# Tuning a helical minibinder against a Sulfurimonas SH3 domain-containing protein

The target, an SH3 domain-containing protein from Sulfurimonas (possibly just one domain): MRLLFTLFLLFCFAYSNEIQRIEDIAKDISKLRLESEKCKKELTNSRKLSEENRELQNRVQELEKLVKKQEILLKTKENSEKNLLIYSNRCEEESPFPELMMKDEYTKKPFSRNEIITFKASAFRLKTDSVIYDAANGKKIDLWEKGTSFTSNSMMDGWIKISGYFVKRKWKKAQKELWVKSAQTIKR

The starting binder, 63 residues in two helices: MKSIEELEEEFEDMMLAAQVQYMRIIQEAEEEGDADEEILEEIEKEFEEEKEEIEEEFERAVA

Predicted starting complex, target first:
Amino acid sequence: MRLLFTLFLLFCFAYSNEIQRIEDIAKDISKLRLESEKCKKELTNSRKLSEENRELQNRVQELEKLVKKQEILLKTKENSEKNLLIYSNRCEEESPFPELMMKDEYTKKPFSRNEIITFKASAFRLKTDSVIYDAANGKKIDLWEKGTSFTSNSMMDGWIKISGYFVKRKWKKAQKELWVKSAQTIKR
Amino acid sequence: MKSIEELEEEFEDMMLAAQVQYMRIIQEAEEEGDADEEILEEIEKEFEEEKEEIEEEFERAVA
């Protein structure tokens, strides 16, 4: 009887240890699996948010570009309509007197000598046959006829820089420096 | 009925006004720091379209 009892206890003890090891391993596997699923979910959410952020940034850039384009087109369209209305009113008025008082305003600004002043682009016309120079106080390079129209946005004391000019129904951008004495010009 | 000379002067005035407005738009864009090459190309494109419209109107008027 005592030998059978001791064998039985040893058998029960061996089984108990093996069951405990299996339970410890299963618990560790379950814990690792839970951590893996949590990490995978966090990674998926991070990727989704990063993609949405990138798409939103692209959309903002596209909309900003569209807004700038529409602003420019509206400004251009308004200026075109304004010019057509001014042109139509000019014809209807049939004034025998030119608008000389408006033209005198541009000559009253004091200048620092030898300083180039940038101003709001304007149209001009030659009052007389005028010599064209390659620089302010430069060499004579051409002679233009009275009534030649040109544009400018730069001047110096006594000189206007020509940015472009109108010849035979064609606009030509100045390819080289062209200057004319301001006293020989009138603002259009 | 307008003479050819009157029509030519009107055409010149419209072209000069368009050119001046183009220059002013470019100046304003450069002053604001908005002088991106793509925007400048679009402005030039709109100006060329306006010039074509002025030329077409002139051709119709002298026909």
């Amino acid at each position: 009887m005592r030998l059978l009892f001791t064998l039985f206890l040893l058998f029960c003890f061996a089984y108990s240890n093996e069951i405990q090891r299996i339970e410890d391993i299963a618990k560790d596997i379950s814990k690792l699996r839970l951590e893996s699923e949590k990490c995978k979910k966090e990674l998926t959410n991070s990727r989704k948010l990063s993609e949405e952020n990138r798409e939103l940034q692209n959309r903002v850039q596209e909309l900003e570009k569209l807004v700038k384009k529409q602003e420019i087109l509206l400004k251009t369209k308004e200026n075109s309509e304004k010019n057509l209305l001014i042109y139509s009113n000019r014809c209807e008025e049939e004034s025998p007197f030119p608008e000389l008082m408006m033209k005198d305003e541009y000559t009253k600004k004091p200048f620092s000598r030898n300083e180039i002043i940038t101003f709001k682009a304007s149209a001009f016309r030659l009052k007389t046959d005028s010599v064209i120079y390659d620089a302010a106080n430069g060499k004579k390079i051409d002679l233009w006829e009275k009534g030649t129209s040109f544009t400018s946005n730069s001047m110096m004391d006594g000189w206007i820089k020509i940015s472009g000019y109108f010849v035979k129904r064609k606009w030509k951008k100045a390819q080289k420096e062209l200057w004319v004495k301001s006293a020989q010009t009138i603002k259009r | 009925m307008k003479s050819i000379e009157e029509l030519e002067e009107e055409f010149e005035d419209m072209m000069l006004a368009a050119q001046v407005q183009y220059m002013r738009i470019i100046q304003e864009a450069e002053e604001e720091g908005d002088a991106d090459e793509e925007i400048l190309e679009e402005i030039e494109k709109e100006f060329e379209e306006e010039k074509e419209e002025i030329e077409e109107e002139f051709e119709r008027a002298v026909a």

The binder's first helix lies across target strands bearing Ala123, Ser149, Thr151, Phe166 and Trp171, flanked by Arg169 and Arg188. Both binder helices also meet a helical stretch of the target that includes Ile72, Lys75 and Thr76. Residues numbered above 63 are the target's; the rest are the binder's unless stated otherwise.

All structures and binding effects here are predictions, with no measurement behind them. Each mutant is built on and compared with the template, the best design so far.

## 1. Glu12 to Gln, Glu50 to Gln

This mutant scores level with the starting design, which remains the template. Gln12 stays against Phe166 but gives up the salt bridge to Arg188, while Gln50 preserves the hydrogen bond to Ser80. Neither charge appears essential here.

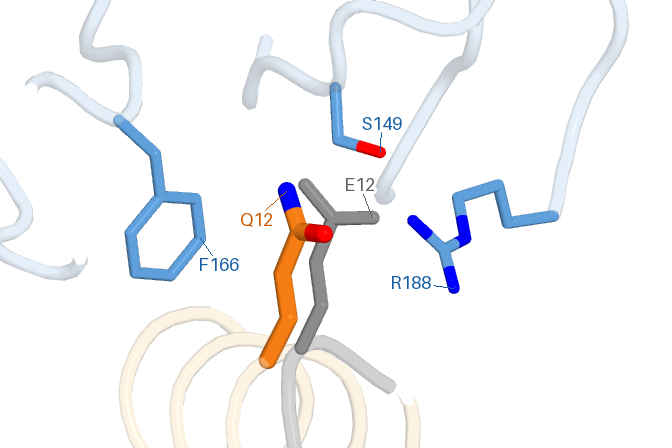
Glu12 to Gln near Ser149, Phe166 and Arg188, with the old side chain gray, the new one orange and target residues blue. These views use one predicted model apiece and draw its polar contacts as dashes; the text follows the consensus of the predictions, so the two can differ.

## 2. Leu16 to Arg, Phe58 to Gly

The pair is computed to be strongly unfavorable, and no reliable complex emerges. Leu16 normally nestles among Ala123, Ser149, Trp171 and Arg188, so arginine would crowd that spot and face a like charge. Glycine also removes the ring resting against Arg169 and may loosen the second helix.

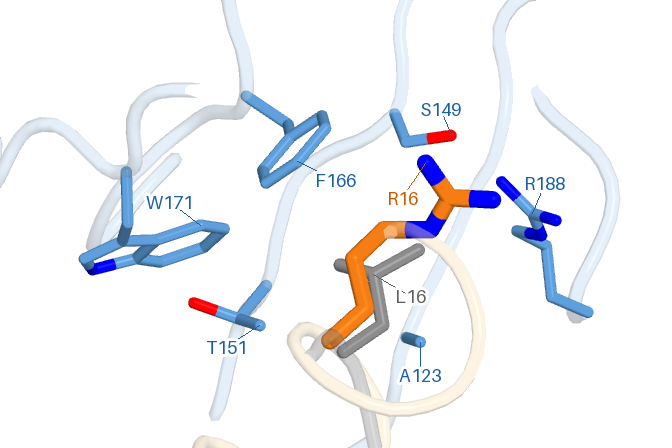
Leu16 to Arg, overlaid on the template's pose near Ala123, Ser149, Trp171 and Arg188.

## 3. Phe11 to Leu, Glu28 to Phe

The mutant scores above the template and replaces it. Leu11 keeps the Arg169 contact and also reaches Phe166. Phe28 trades a salt bridge with Lys75 for packing along Lys75, Thr76 and Asn79, and the binder shifts. Both plausibly improve the nonpolar fit, though their contributions cannot be separated.

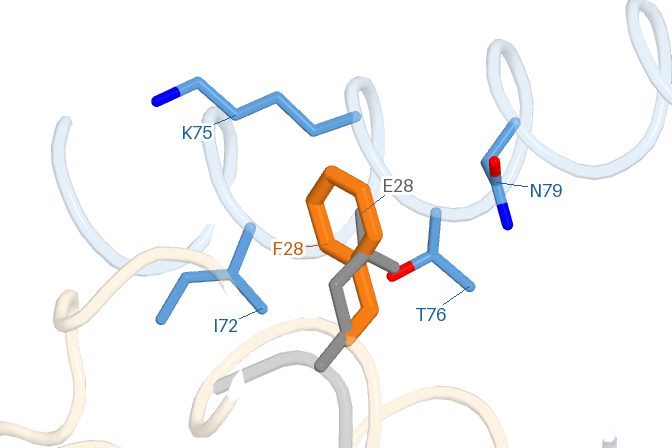
Glu28 to Phe beside Ile72, Lys75, Thr76 and Asn79.

## 4. Asp13 to Glu, Glu31 to Arg

These substitutions are computed to be favorable, and both are carried forward. Glu13 forms no lasting contact where aspartate paired with Arg188, and Arg31 only grazes Asn79 from a previously uninvolved position. The contacts do not explain the gain.

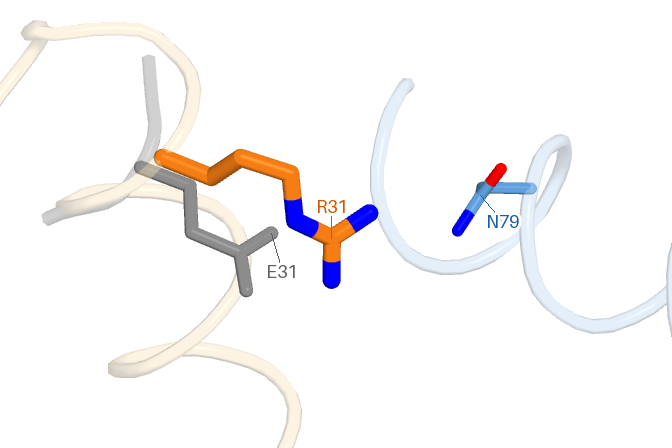
Glu31 to Arg near Asn79.

## 5. Glu8 to Asp, Gln19 to Tyr, Lys51 to Met

Together these score below the template. Asp8 holds on to Arg169, Tyr19 inherits glutamine's contacts with Thr151 and Trp171, and Met51 sits more firmly against Trp171 than lysine does. The cost may lie nearby, where Met23 loses Thr151 and Ser152, and Arg24 its packing against Ala121.

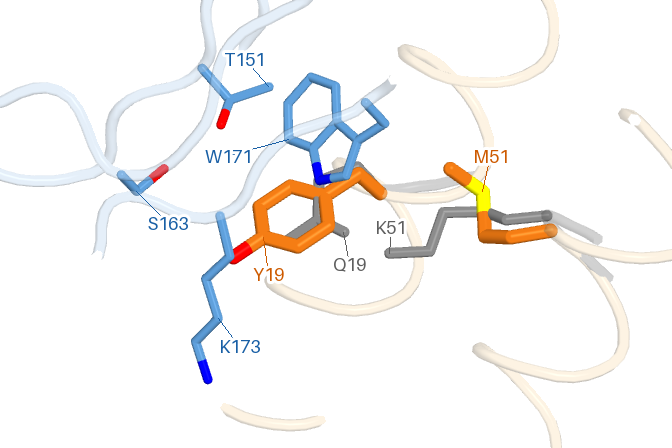
Gln19 to Tyr and Lys51 to Met around Thr151, Ser163, Trp171 and Lys173.

## 6. Glu8 to Asp, Met23 to Gln, Phe58 to Trp

This combination scores far below the template. Asp8 retains its salt bridge with less packing, and Trp58 still lies against Arg169. The largest change is at 23, where methionine's fit among Ala121, Thr151, Ser152 and Asn153 gives way to hydrogen bonds with Thr151 and Ser163. These may not repay the cost of burying an amide.

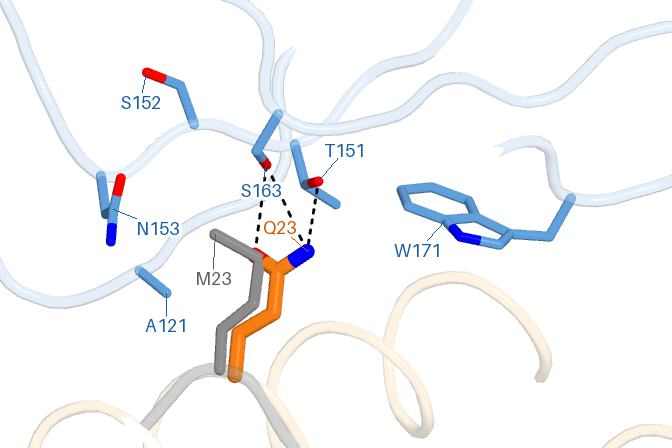
Met23 to Gln among Ala121, Thr151, Ser152, Asn153 and Ser163.

## 7. Ile25 to Tyr, Ile43 to Asp

The result is computed to be very unfavorable. Ile25 loses Leu73 and Thr76, Ile43 loses Lys69, and neither replacement finds a stable partner. The pose changes, and Phe28 also lets go of the target's helix. A bulky ring and a carboxylate together seem to disrupt this nonpolar face.

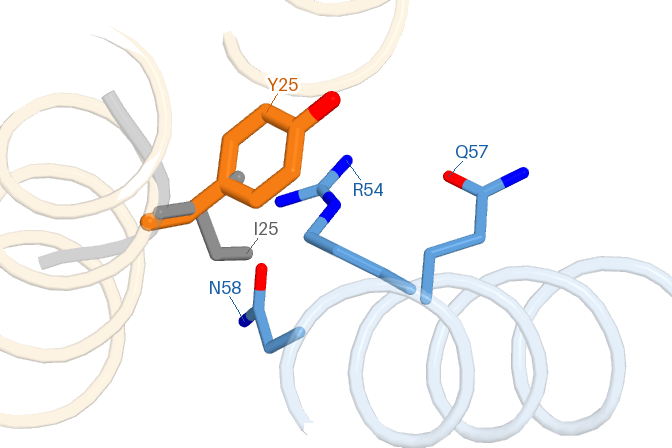
Ile25 to Tyr, with the old binder overlaid on the new pose, near the target's Arg54, Gln57 and Asn58.

## 8. Glu8 to Lys, Leu11 to Tyr, Leu16 to Trp

The mutant scores far below the template and cannot be placed with confidence. Lysine would face Arg169 with a like charge, replacing a salt bridge. The two large rings must fit where leucines meet Phe166 and Arg169, and Ser149 and Arg188. Repulsion, crowding or both could be responsible.

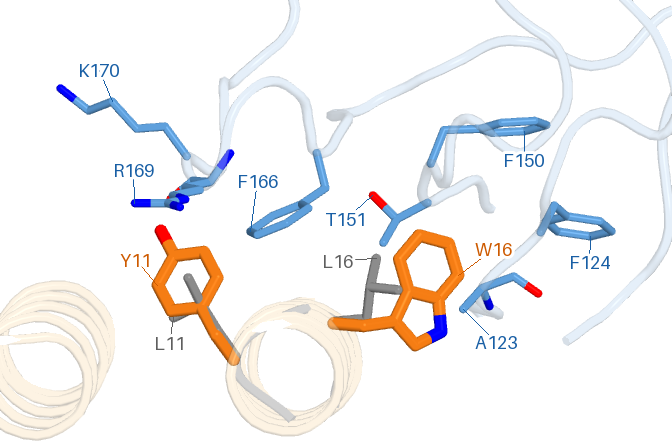
Leu16 to Trp and Leu11 to Tyr, overlaid on the template's pose near Ala123, Phe150, Phe166 and Arg169.

## 9. Glu8 to Asp, Gln19 to Tyr, Ile43 to Leu

This set scores above the template and becomes the new one. Asp8 keeps the Arg169 salt bridge, Tyr19 adds Ser163 to the Thr151 and Trp171 contacts, and Leu43 meets Ile72 instead of Lys69. As the binder shifts, Met15, Leu16 and Phe47 all close around Trp171.

Mutant 5 shares the first two substitutions, so the difference lies in gaining Leu43, keeping Lys51, or both. Tyrosine's value probably depends on how the whole binder sits.

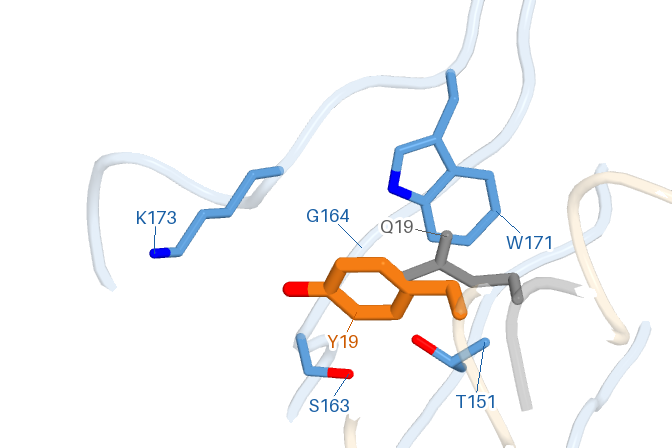
Gln19 to Tyr among Thr151, Ser163, Gly164, Trp171 and Lys173.

## 10. Asp8 to Leu, Arg31 to Gly, Phe58 to Ile

The three are computed to be sharply unfavorable, leaving the pose uncertain. Arg169 stands to lose both its acidic partner, Asp8, and its aromatic neighbor, Phe58. Arg31 has no regular target contact in this template, but glycine could weaken its helix.

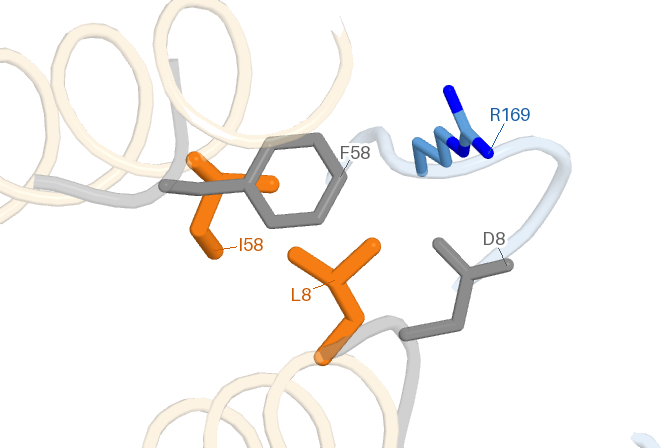
Phe58 to Ile and Asp8 to Leu, overlaid on the template's pose beside Arg169.

## 11. Leu11 to Val, Glu13 to Arg

Here the mutant scores below the template. The shorter valine touches Phe166 but no longer reaches Arg169. Glu13 pairs with Arg188 in the current template, and reversing its charge removes that bridge. Either loss could outweigh the extra packing gained elsewhere.

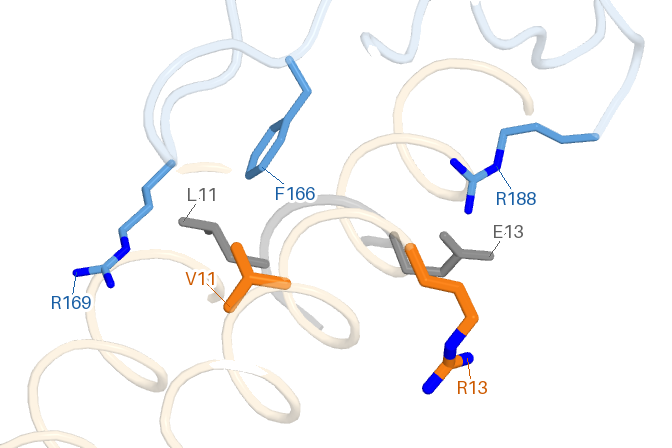
Leu11 to Val and Glu13 to Arg near Phe166, Arg169 and Arg188.

## 12. Ile25 to Ser, Gln27 to Met, Phe28 to Glu

This mutant falls far below the template in score, with no dependable binding mode. Methionine cannot reproduce Gln27's hydrogen bonds to the backbone of Phe119 and Ala121. Glutamate removes the ring lying against Lys75 and Thr76, while Ser25 replaces a side chain that only brushes Ile72. Losing polar and nonpolar anchors together is a likely cause.

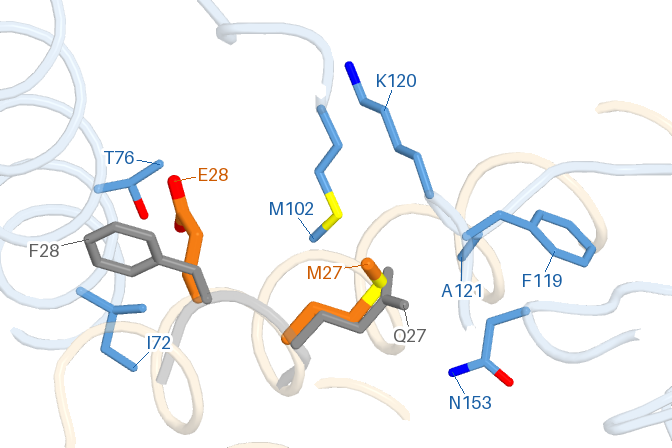
Gln27 to Met and Phe28 to Glu, overlaid on the template's pose near Ile72, Thr76, Phe119 and Ala121.

## 13. Leu11 to Gly, Phe47 to Gly, Lys51 to His

The change is computed to be heavily unfavorable. Gly11 abandons Phe166 and Arg169, and Gly47 abandons Trp171, which His51, like lysine, scarcely reaches. Beyond the lost packing, a glycine in each helix probably destabilizes the fold.

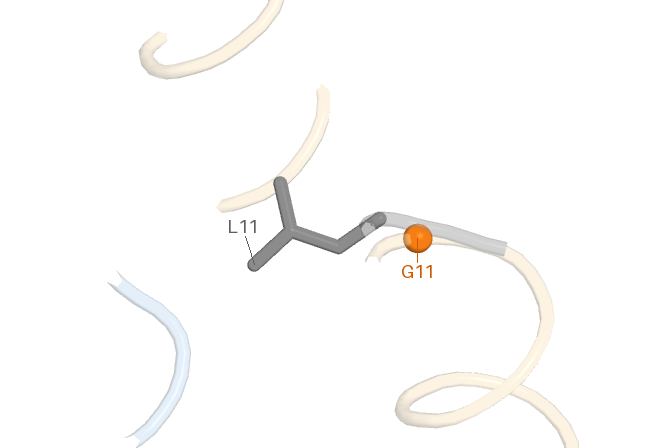
Leu11 to Gly, with the old binder overlaid on the new pose and no target residue near enough to show.

## 14. Asp34 to Ile, Phe58 to Tyr

The pair scores about even with the template and is not kept. Ile34 brings an uninvolved loop position against Lys68 and Ile72, and Tyr58 adds a hydrogen bond to Arg169 while preserving the ring contact. Both look compatible with the site, but extra contacts bring no clear predicted gain.

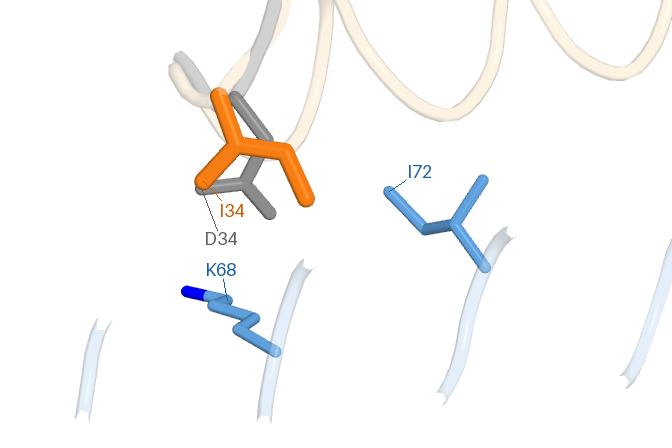
Asp34 to Ile near Lys68 and Ile72, with the old binder overlaid on the new pose.

## 15. Glu12 to Arg, Glu42 to Gln

The mutant scores far below the template, and its placement is unreliable. Glu42 has no persistent target contact, so suspicion falls on Glu12, which hydrogen-bonds to Ser149, rests against Phe166 and pairs with Arg188. Glutamine was tolerated here in the starting design; arginine's bulk and positive charge are probably harder to accommodate.

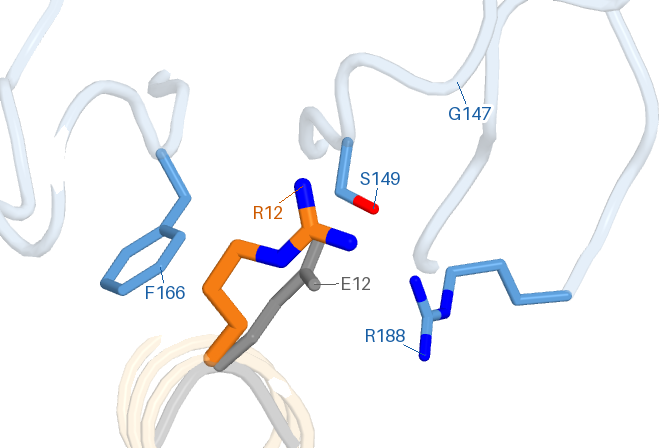
Glu12 to Arg, overlaid on the template's pose near Ser149, Phe166 and Arg188.

## 16. Glu13 to Gln, Tyr19 to His, Val20 to Gln

These are computed to be strongly unfavorable, again without a trustworthy pose. Gln13 cannot form the Arg188 salt bridge, His19 offers a smaller ring to Thr151, Ser163 and Trp171, and Gln20 puts a longer, polar group where valine meets Ser122 and Ala123. The central packing probably suffers, though no single substitution can be blamed.

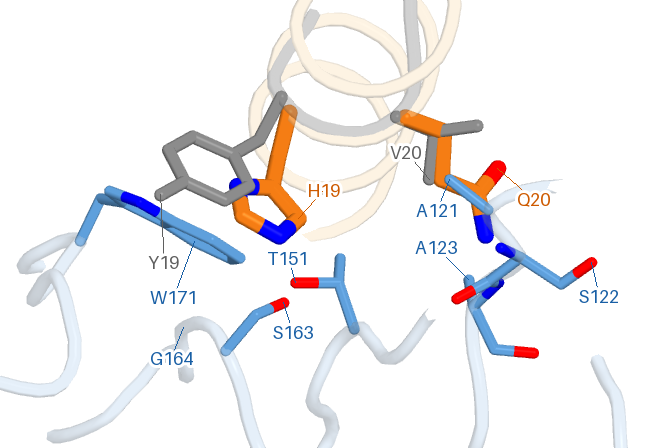
Tyr19 to His and Val20 to Gln, overlaid on the template's pose near Ser122, Ala123, Thr151 and Trp171.

## 17. Arg31 to Lys, Glu49 to Phe

This mutant scores much the same as the template, which stays in place. Neither position engages the target consistently before or after, which fits the neutral result.

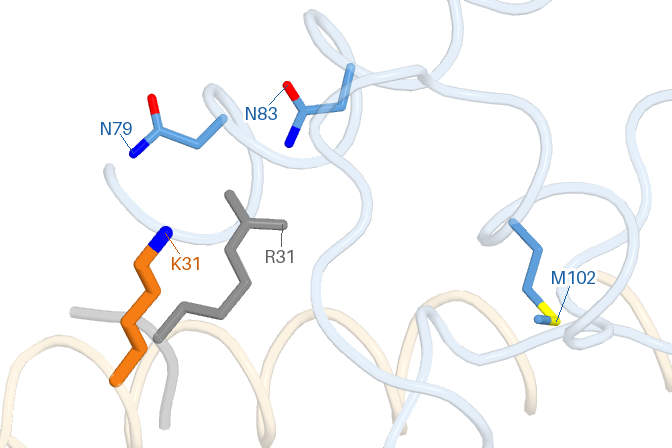
Arg31 to Lys near Asn79, Asn83 and Met102.

## The best design and the target's preferences

Mutant 9 is the overall best, scoring far above the start with a confidently predicted interface. It carries Asp8, Leu11, Glu13, Tyr19, Phe28, Arg31 and Leu43.

Its sequence: MKSIEELDEELEEMMLAAYVQYMRIIQFAEREGDADEEILEELEKEFEEEKEEIEEEFERAVA

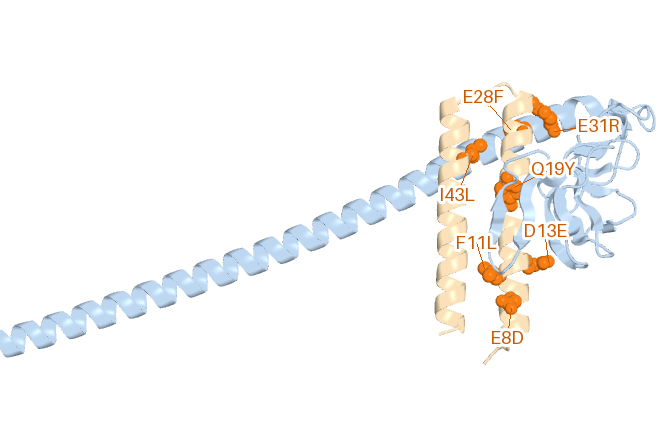
The final complex, with the target pale blue, the binder pale orange and side chains that differ from the start as orange spheres.

Because substitutions come in groups, preferences at single positions are inferences. The predictions favor a nonpolar center, with Leu11, Met15, Leu16, Tyr19 and Phe47 covering Phe166 and Trp171, and Val20 and Met23 fitting around Ala121 to Ala123. Phe28 and Leu43 supply a second nonpolar patch against the target's helix.

At the edges, they favor acids at 8, 12 and 13 facing Arg169 and Arg188, phenylalanine or tyrosine at 58, and Gln27 and Arg24 bonding to the target's backbone. Glu44 and Glu53 add salt bridges to Lys173 and Lys65, though neither is tested.

The predictions argue against positive charges facing the two arginines, a bulkier residue at 16, polar replacements at 20, 23 or 43, and glycine within the helices.